# Fitting a minibinder to glutamate-ammonia-ligase adenylyltransferase

The surface this binder covers is a helical face with a hydrophobic middle and scattered charged side chains. It belongs to glutamate-ammonia-ligase adenylyltransferase from Pseudomonadota, and the sequence here may be just one domain of the enzyme.

Target: MIAHPEWLTELESQPPQADEWQHYAAWLQEALCNVSDEAGLMRELRLFRRRIMVRIAWAQTLALVTEESILQQLSYLAETLIVAARDWLYDACCREWERRAMRRAKRNRC

Starting binder: QKASSRFESIEFIFFINEMLDAFFDALERGDPGAIEEFERLMEKHARVLESSGSPERRRIFRRLFSLFLRFFRRRRRR

Here is the predicted structure of the unmutated complex.
Amino acid sequence: MIAHPEWLTELESQPPQADEWQHYAAWLQEALCNVSDEAGLMRELRLFRRRIMVRIAWAQTLALVTEESILQQLSYLAETLIVAARDWLYDACCREWERRAMRRAKRNRC
Amino acid sequence: QKASSRFESIEFIFFINEMLDAFFDALERGDPGAIEEFERLMEKHARVLESSGSPERRRIFRRLFSLFLRFFRRRRRR
């Protein structure tokens, strides 16, 4: 079912905590830091979603945290993914626009 | 649907997961048809939550759905 056996090891050594949603943004940014194209963005967003969903399902099934915490984690996970996609795509657009402006500036000089 | 609270919890996790998958699919395709498919799927899930979900779960789902729609509106405003 899970293609990532290291996630099971993580669950055992670092059990889900009620407040771990506070780290989602930092964890996702680590996964995205070397991503250079939209295909990579999509792969990392889908992978991060699965990784955290496994942790949420584990915590819910074993009653490690409250239902309120589960709802909070789901809400923060979704929001984190939306914001990361928005910010990454915005930054990519800005970098492309800067490259075009620099090429135009260089062409104007002989 | 006529299930205990444990089925409601699993159902909500499933709905959030499906919402995120549909979001990623719409983002990858980028066309107006993909966004319309996303909206239809989310409205279907919202109706299920209205009949079986707690007020808190319904509010969370609607808030996230609204965030996703605003995301796509901003991209189209170029």

The 78-residue binder meets the target with its first and third helices. All structures and binding outcomes here are computational predictions, with no measurements behind them. Each design is compared with the template, the best design so far, which is initially the starting binder.

## 1. L20I

Problem: Binder Leu20, in helix 1, rests against target Arg49, Ala78 and Leu81. What happens with its isomer, isoleucine?

Solution: The design ranks far lower. Ile20 keeps all three partners, but other helix 1 residues lose target Met53, Gln60 and Ala85. Branching closer to the backbone may disturb how the helix sits.

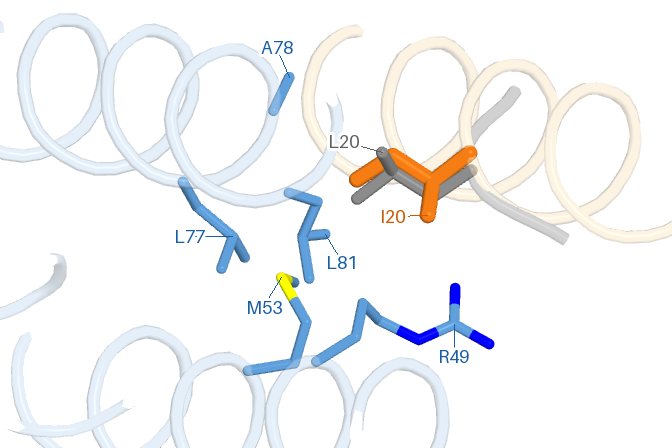
L20I beside target Arg49, Ala78 and Leu81, with the old side chain gray, the new one orange and target residues blue. In every panel, a dashed line is a polar contact in that particular model; the text follows the consensus of the predictions, so the two can differ.

## 2. L67D

Problem: In helix 3, binder Leu67 lies against target Glu79 and Ile82. How does aspartate fare there?

Solution: It is predicted to destabilize the complex. Asp67 leaves both partners and only grazes target Arg86. A carboxylate probably suits neither the nonpolar isoleucine nor the negative glutamate.

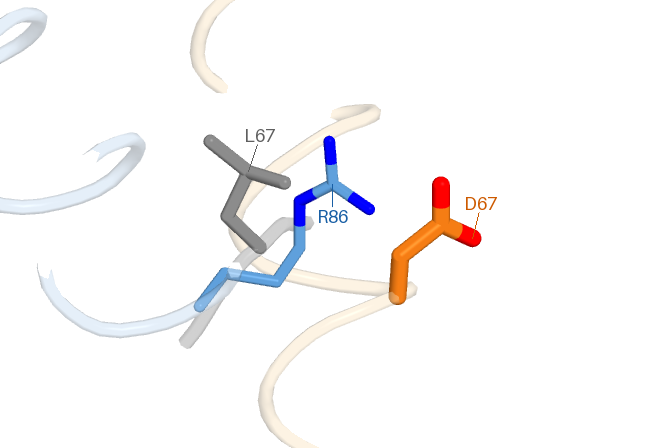
L67D near target Arg86, with the old binder overlaid on the new pose.

## 3. N17V

Problem: Binder Asn17, in helix 1, hydrogen-bonds to target Arg49. What does valine do?

Solution: The ranking falls sharply. Val17 has a backbone hydrogen bond to Arg49 and touches target Met53, which binder Ile16 loses. Valine's side chain cannot hydrogen-bond, so the missing amide is a likely cause.

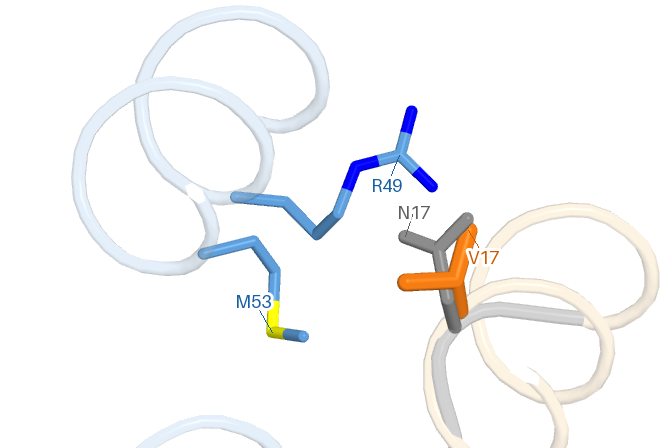
N17V with target Arg49 and Met53.

## 4. E50N

Problem: Binder Glu50, in helix 2, makes no lasting target contact. Does swapping it for neutral asparagine matter?

Solution: The design ranks about level with the template. Asn50 also stays clear of the target, which probably explains the indifference, although two contacts elsewhere lapse.

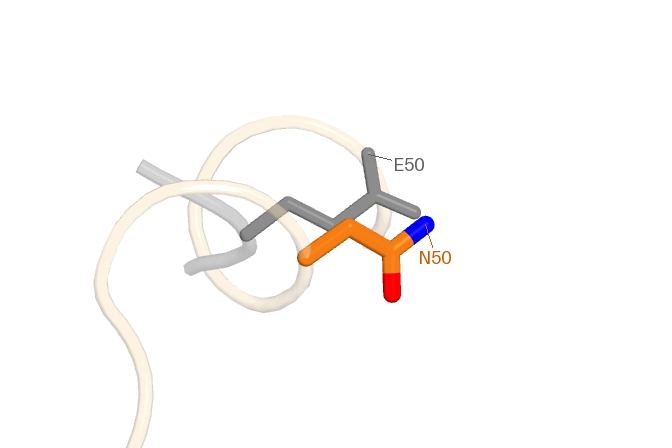
E50N, with no target residue close enough to draw.

## 5. E28D

Problem: Binder Glu28, in helix 1, touches target Met42 and forms a salt bridge with target Arg46. What if it is one carbon shorter?

Solution: This design ranks lower. Asp28 keeps the salt bridge but loses Met42, and contacts shift along helix 1, including those of binder Phe12 and Ile16. Aspartate's weaker preference for helices may contribute.

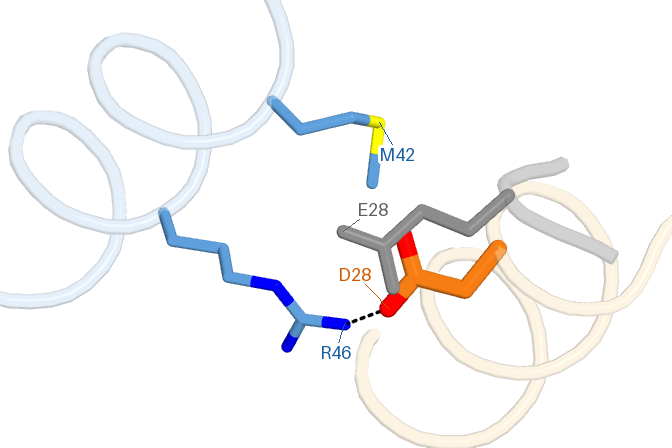
E28D with target Met42 and Arg46.

## 6. I60M

Problem: Binder Ile60, in helix 3, sits against target Ser75. How does the longer methionine compare?

Solution: The substitution is predicted to destabilize the complex. Met60 touches Ser75 and adds target Leu71, but binder Glu56 loses Leu71, and binder Phe23 and Leu27 each lose a partner. The flexible chain may seat the helices less well.

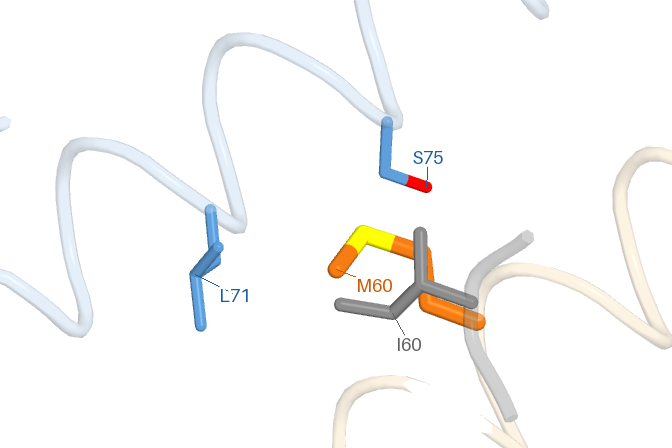
I60M with target Leu71 and Ser75.

## 7. P32E

Problem: Binder Pro32, in helix 2, has no regular target partner. What is the effect of glutamate?

Solution: The ranking hardly moves. Glu32 finds no partner either, and despite a few contact changes elsewhere, the position appears tolerant.

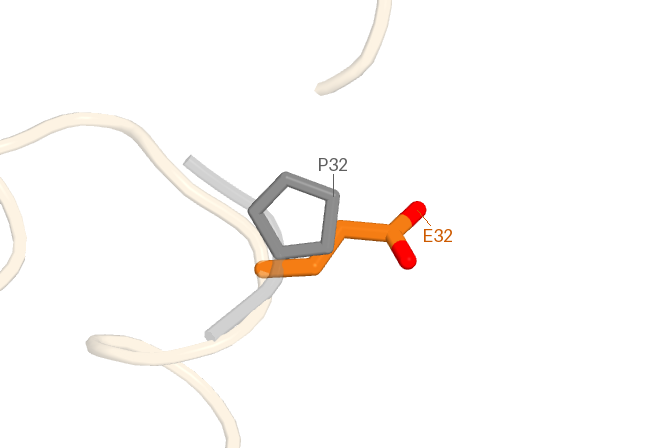
P32E, with no target residue within drawing range.

## 8. F23R

Problem: Binder Phe23, in helix 1, covers target Ile82 and Ala85. What follows when it becomes arginine?

Solution: The design ranks far lower, and its placement on the target is too uncertain for contacts to be read. Burying a charge against this nonpolar patch is probably costly.

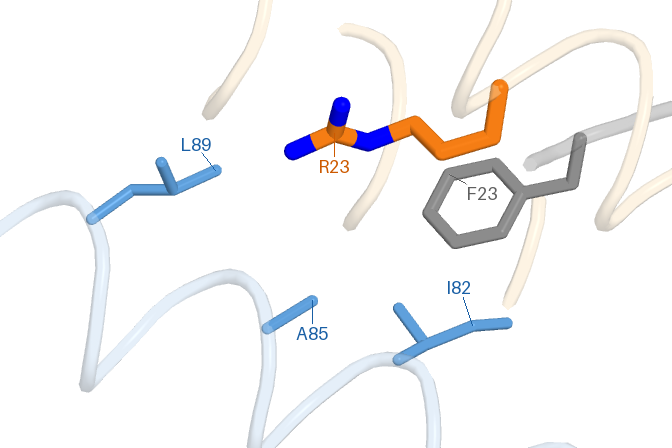
F23R with target Ile82, Ala85 and Leu89.

## 9. R75W

Problem: Binder Arg75, in helix 3, just brushes target Leu89. What does tryptophan's large ring do here?

Solution: The design ranks much like the template, which stays in place. Trp75 does settle against Leu89, but extra contact at the rim seems to count for little.

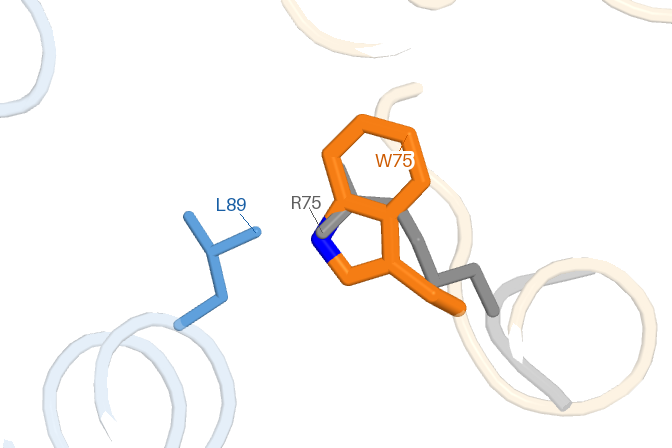
R75W with target Leu89.

## 10. R74E

Problem: Binder Arg74, also in helix 3, has no persistent target contact. What comes of reversing its charge?

Solution: The design ranks higher and becomes the template. Glu74 only skims target Arg86, while binder Asn17 gains packing against target Arg49 and binder Phe23 loses target Ala85. A negative charge plausibly sits more comfortably near Arg86 and within the binder's arginine-rich tail.

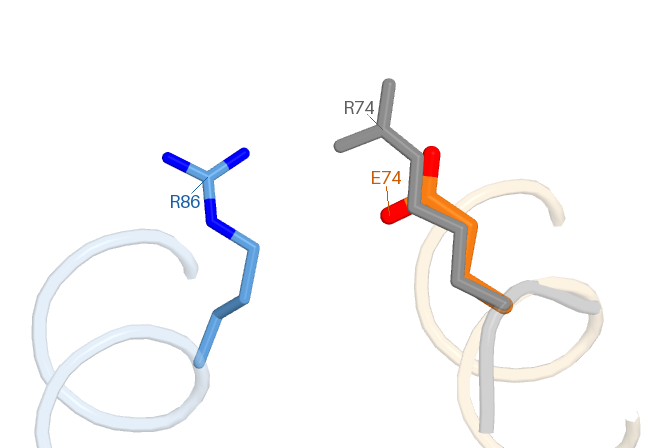
R74E near target Arg86.

## 11. S9T

Problem: Binder Ser9, in helix 1, touches target Gln60 and hydrogen-bonds to target Glu67. What does threonine's extra methyl group change?

Solution: It is predicted to stabilize the complex, and S9T joins R74E in the template. Thr9 keeps both interactions and adds packing against target Glu67 and Ile70. Binder Arg6 gains a backbone hydrogen bond to Glu67, while binder Arg57 loses its salt bridge there. The methyl probably fills a small gap.

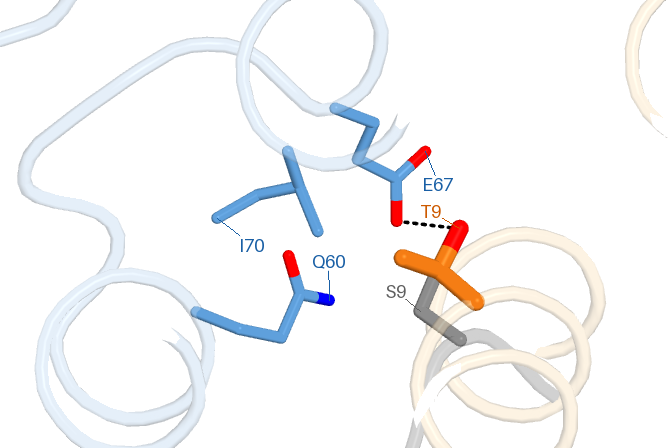
S9T with target Gln60, Glu67 and Ile70.

## 12. I60M

Problem: In the current template, binder Ile60 contacts both target Leu71 and Ser75. How does methionine fare in this setting?

Solution: Again it ranks lower. Met60 keeps Ser75 but trades Leu71 for target Leu74, and binder Glu56 once more loses Leu71. Both results suggest that compact isoleucine fits this spot better.

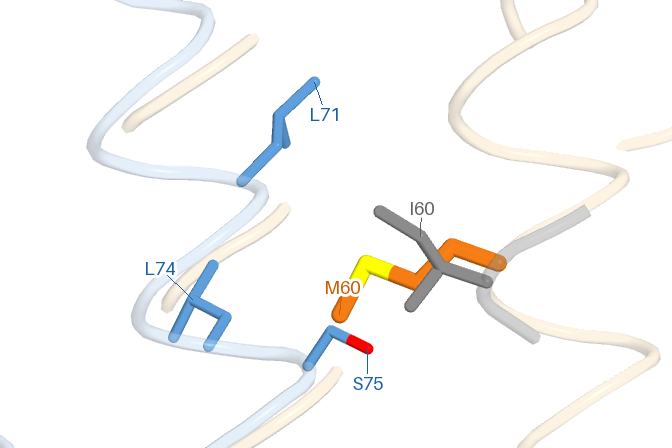
I60M with target Leu71, Leu74 and Ser75.

## 13. F68I

Problem: Binder Phe68, in helix 3, leans on target Ile82. What happens when isoleucine replaces the ring?

Solution: The design ranks higher, so F68I is carried forward. Ile68 touches the same residue, and binder Asn17 loses its packing against target Arg49. A smaller side chain may fit more easily, but the contacts do not explain the gain.

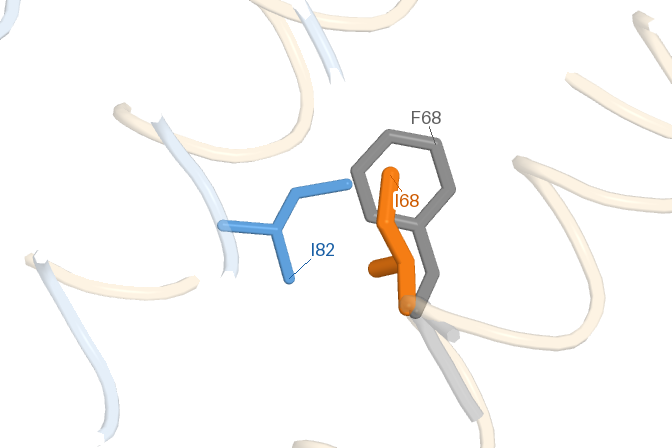
F68I with target Ile82.

## 14. L67V

Problem: Binder Leu67 still contacts target Glu79 and Ile82. How does the smaller valine perform?

Solution: Predicted stability is about unchanged, and the template keeps leucine. Val67 loses Glu79 but holds Ile82. Alongside the aspartate result, this suggests that nonpolar contact with Ile82 is what matters.

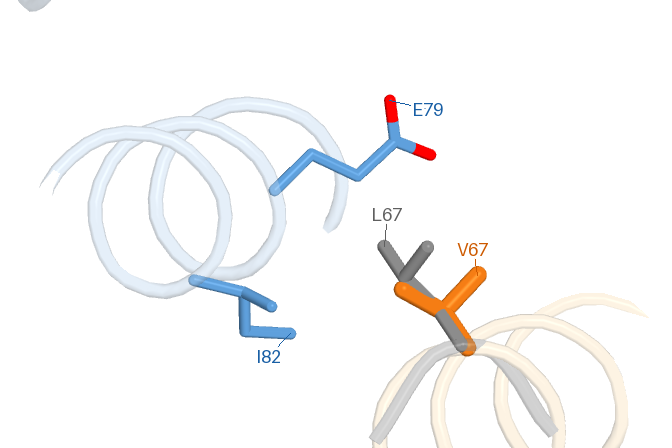
L67V with target Glu79 and Ile82.

## 15. T9V

Problem: Binder Thr9 nestles against target Gln60 and Ile70 and hydrogen-bonds to target Glu67. What if a methyl replaces its hydroxyl?

Solution: The two designs rank about equally, and threonine stays. Val9 touches all three residues without the hydrogen bond. Threonine's advantage over serine therefore likely comes from the branched shape it shares with valine.

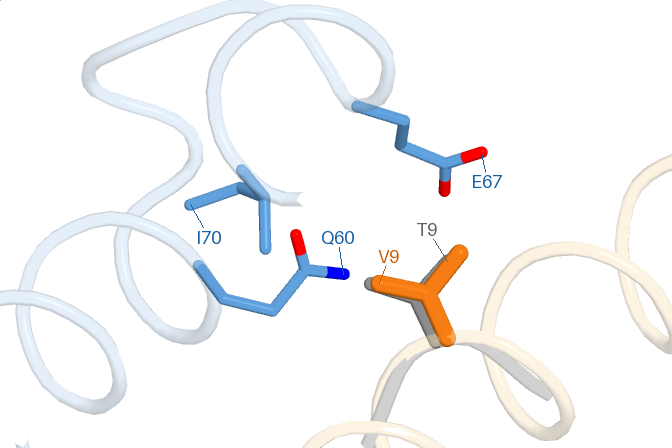
T9V with target Gln60, Glu67 and Ile70.

## 16. E28R

Problem: Binder Glu28 touches target Met42 and pairs with target Arg46. What does a positive charge do here?

Solution: The ranking is essentially unmoved, and glutamate stays. Arg28 loses both interactions and lies near the like-charged Arg46. Neither interaction therefore seems essential, and the contacts at this position do not explain aspartate's poorer showing. Arginine and glutamate do share greater length and a liking for helices.

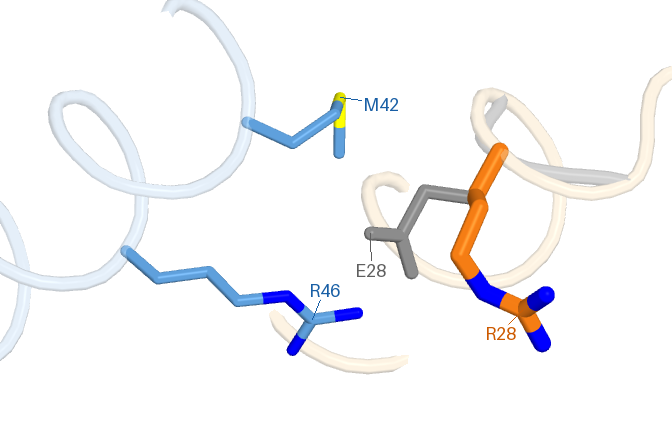
E28R with target Met42 and Arg46.

## The resulting binder

The best design is S9T+F68I+R74E. It ranks far higher than the starting binder, and its interface is predicted with confidence.

Final binder: QKASSRFETIEFIFFINEMLDAFFDALERGDPGAIEEFERLMEKHARVLESSGSPERRRIFRRLFSLILRFFRERRRR

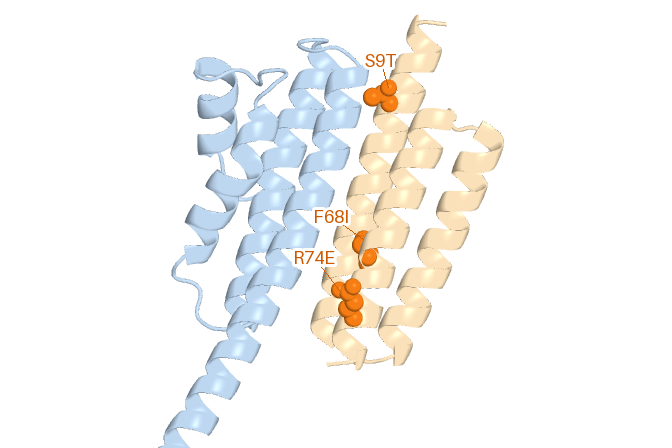
The final complex, with the target pale blue, the binder pale orange and the substituted side chains as orange spheres.

## What this target wants

The predictions favor a hydrophobic core with a particular shape. Binder Leu20 belongs against target Arg49 and Ala78, and binder Ile60 against target Leu71 and Ser75. Target Ile82 takes nonpolar partners: phenylalanine at binder position 23, leucine or valine at 67, and isoleucine in preference to phenylalanine at 68. Binder Phe12, Ile13, Ile16, Phe24 and Phe71 also carry the modelled interface, though they go untested.

Around that core, the predictions favor a small branched residue at binder position 9, asparagine at 17 facing target Arg49, and glutamate over arginine at 74, near target Arg86. Binder positions 32, 50 and 75 tolerate the substitutions tried.

They weigh against charges beside target Ile82, and against isoleucine at binder position 20, valine at 17, methionine at 60 and aspartate at 28. Here, even a conservative swap that keeps its contacts can lower predicted stability.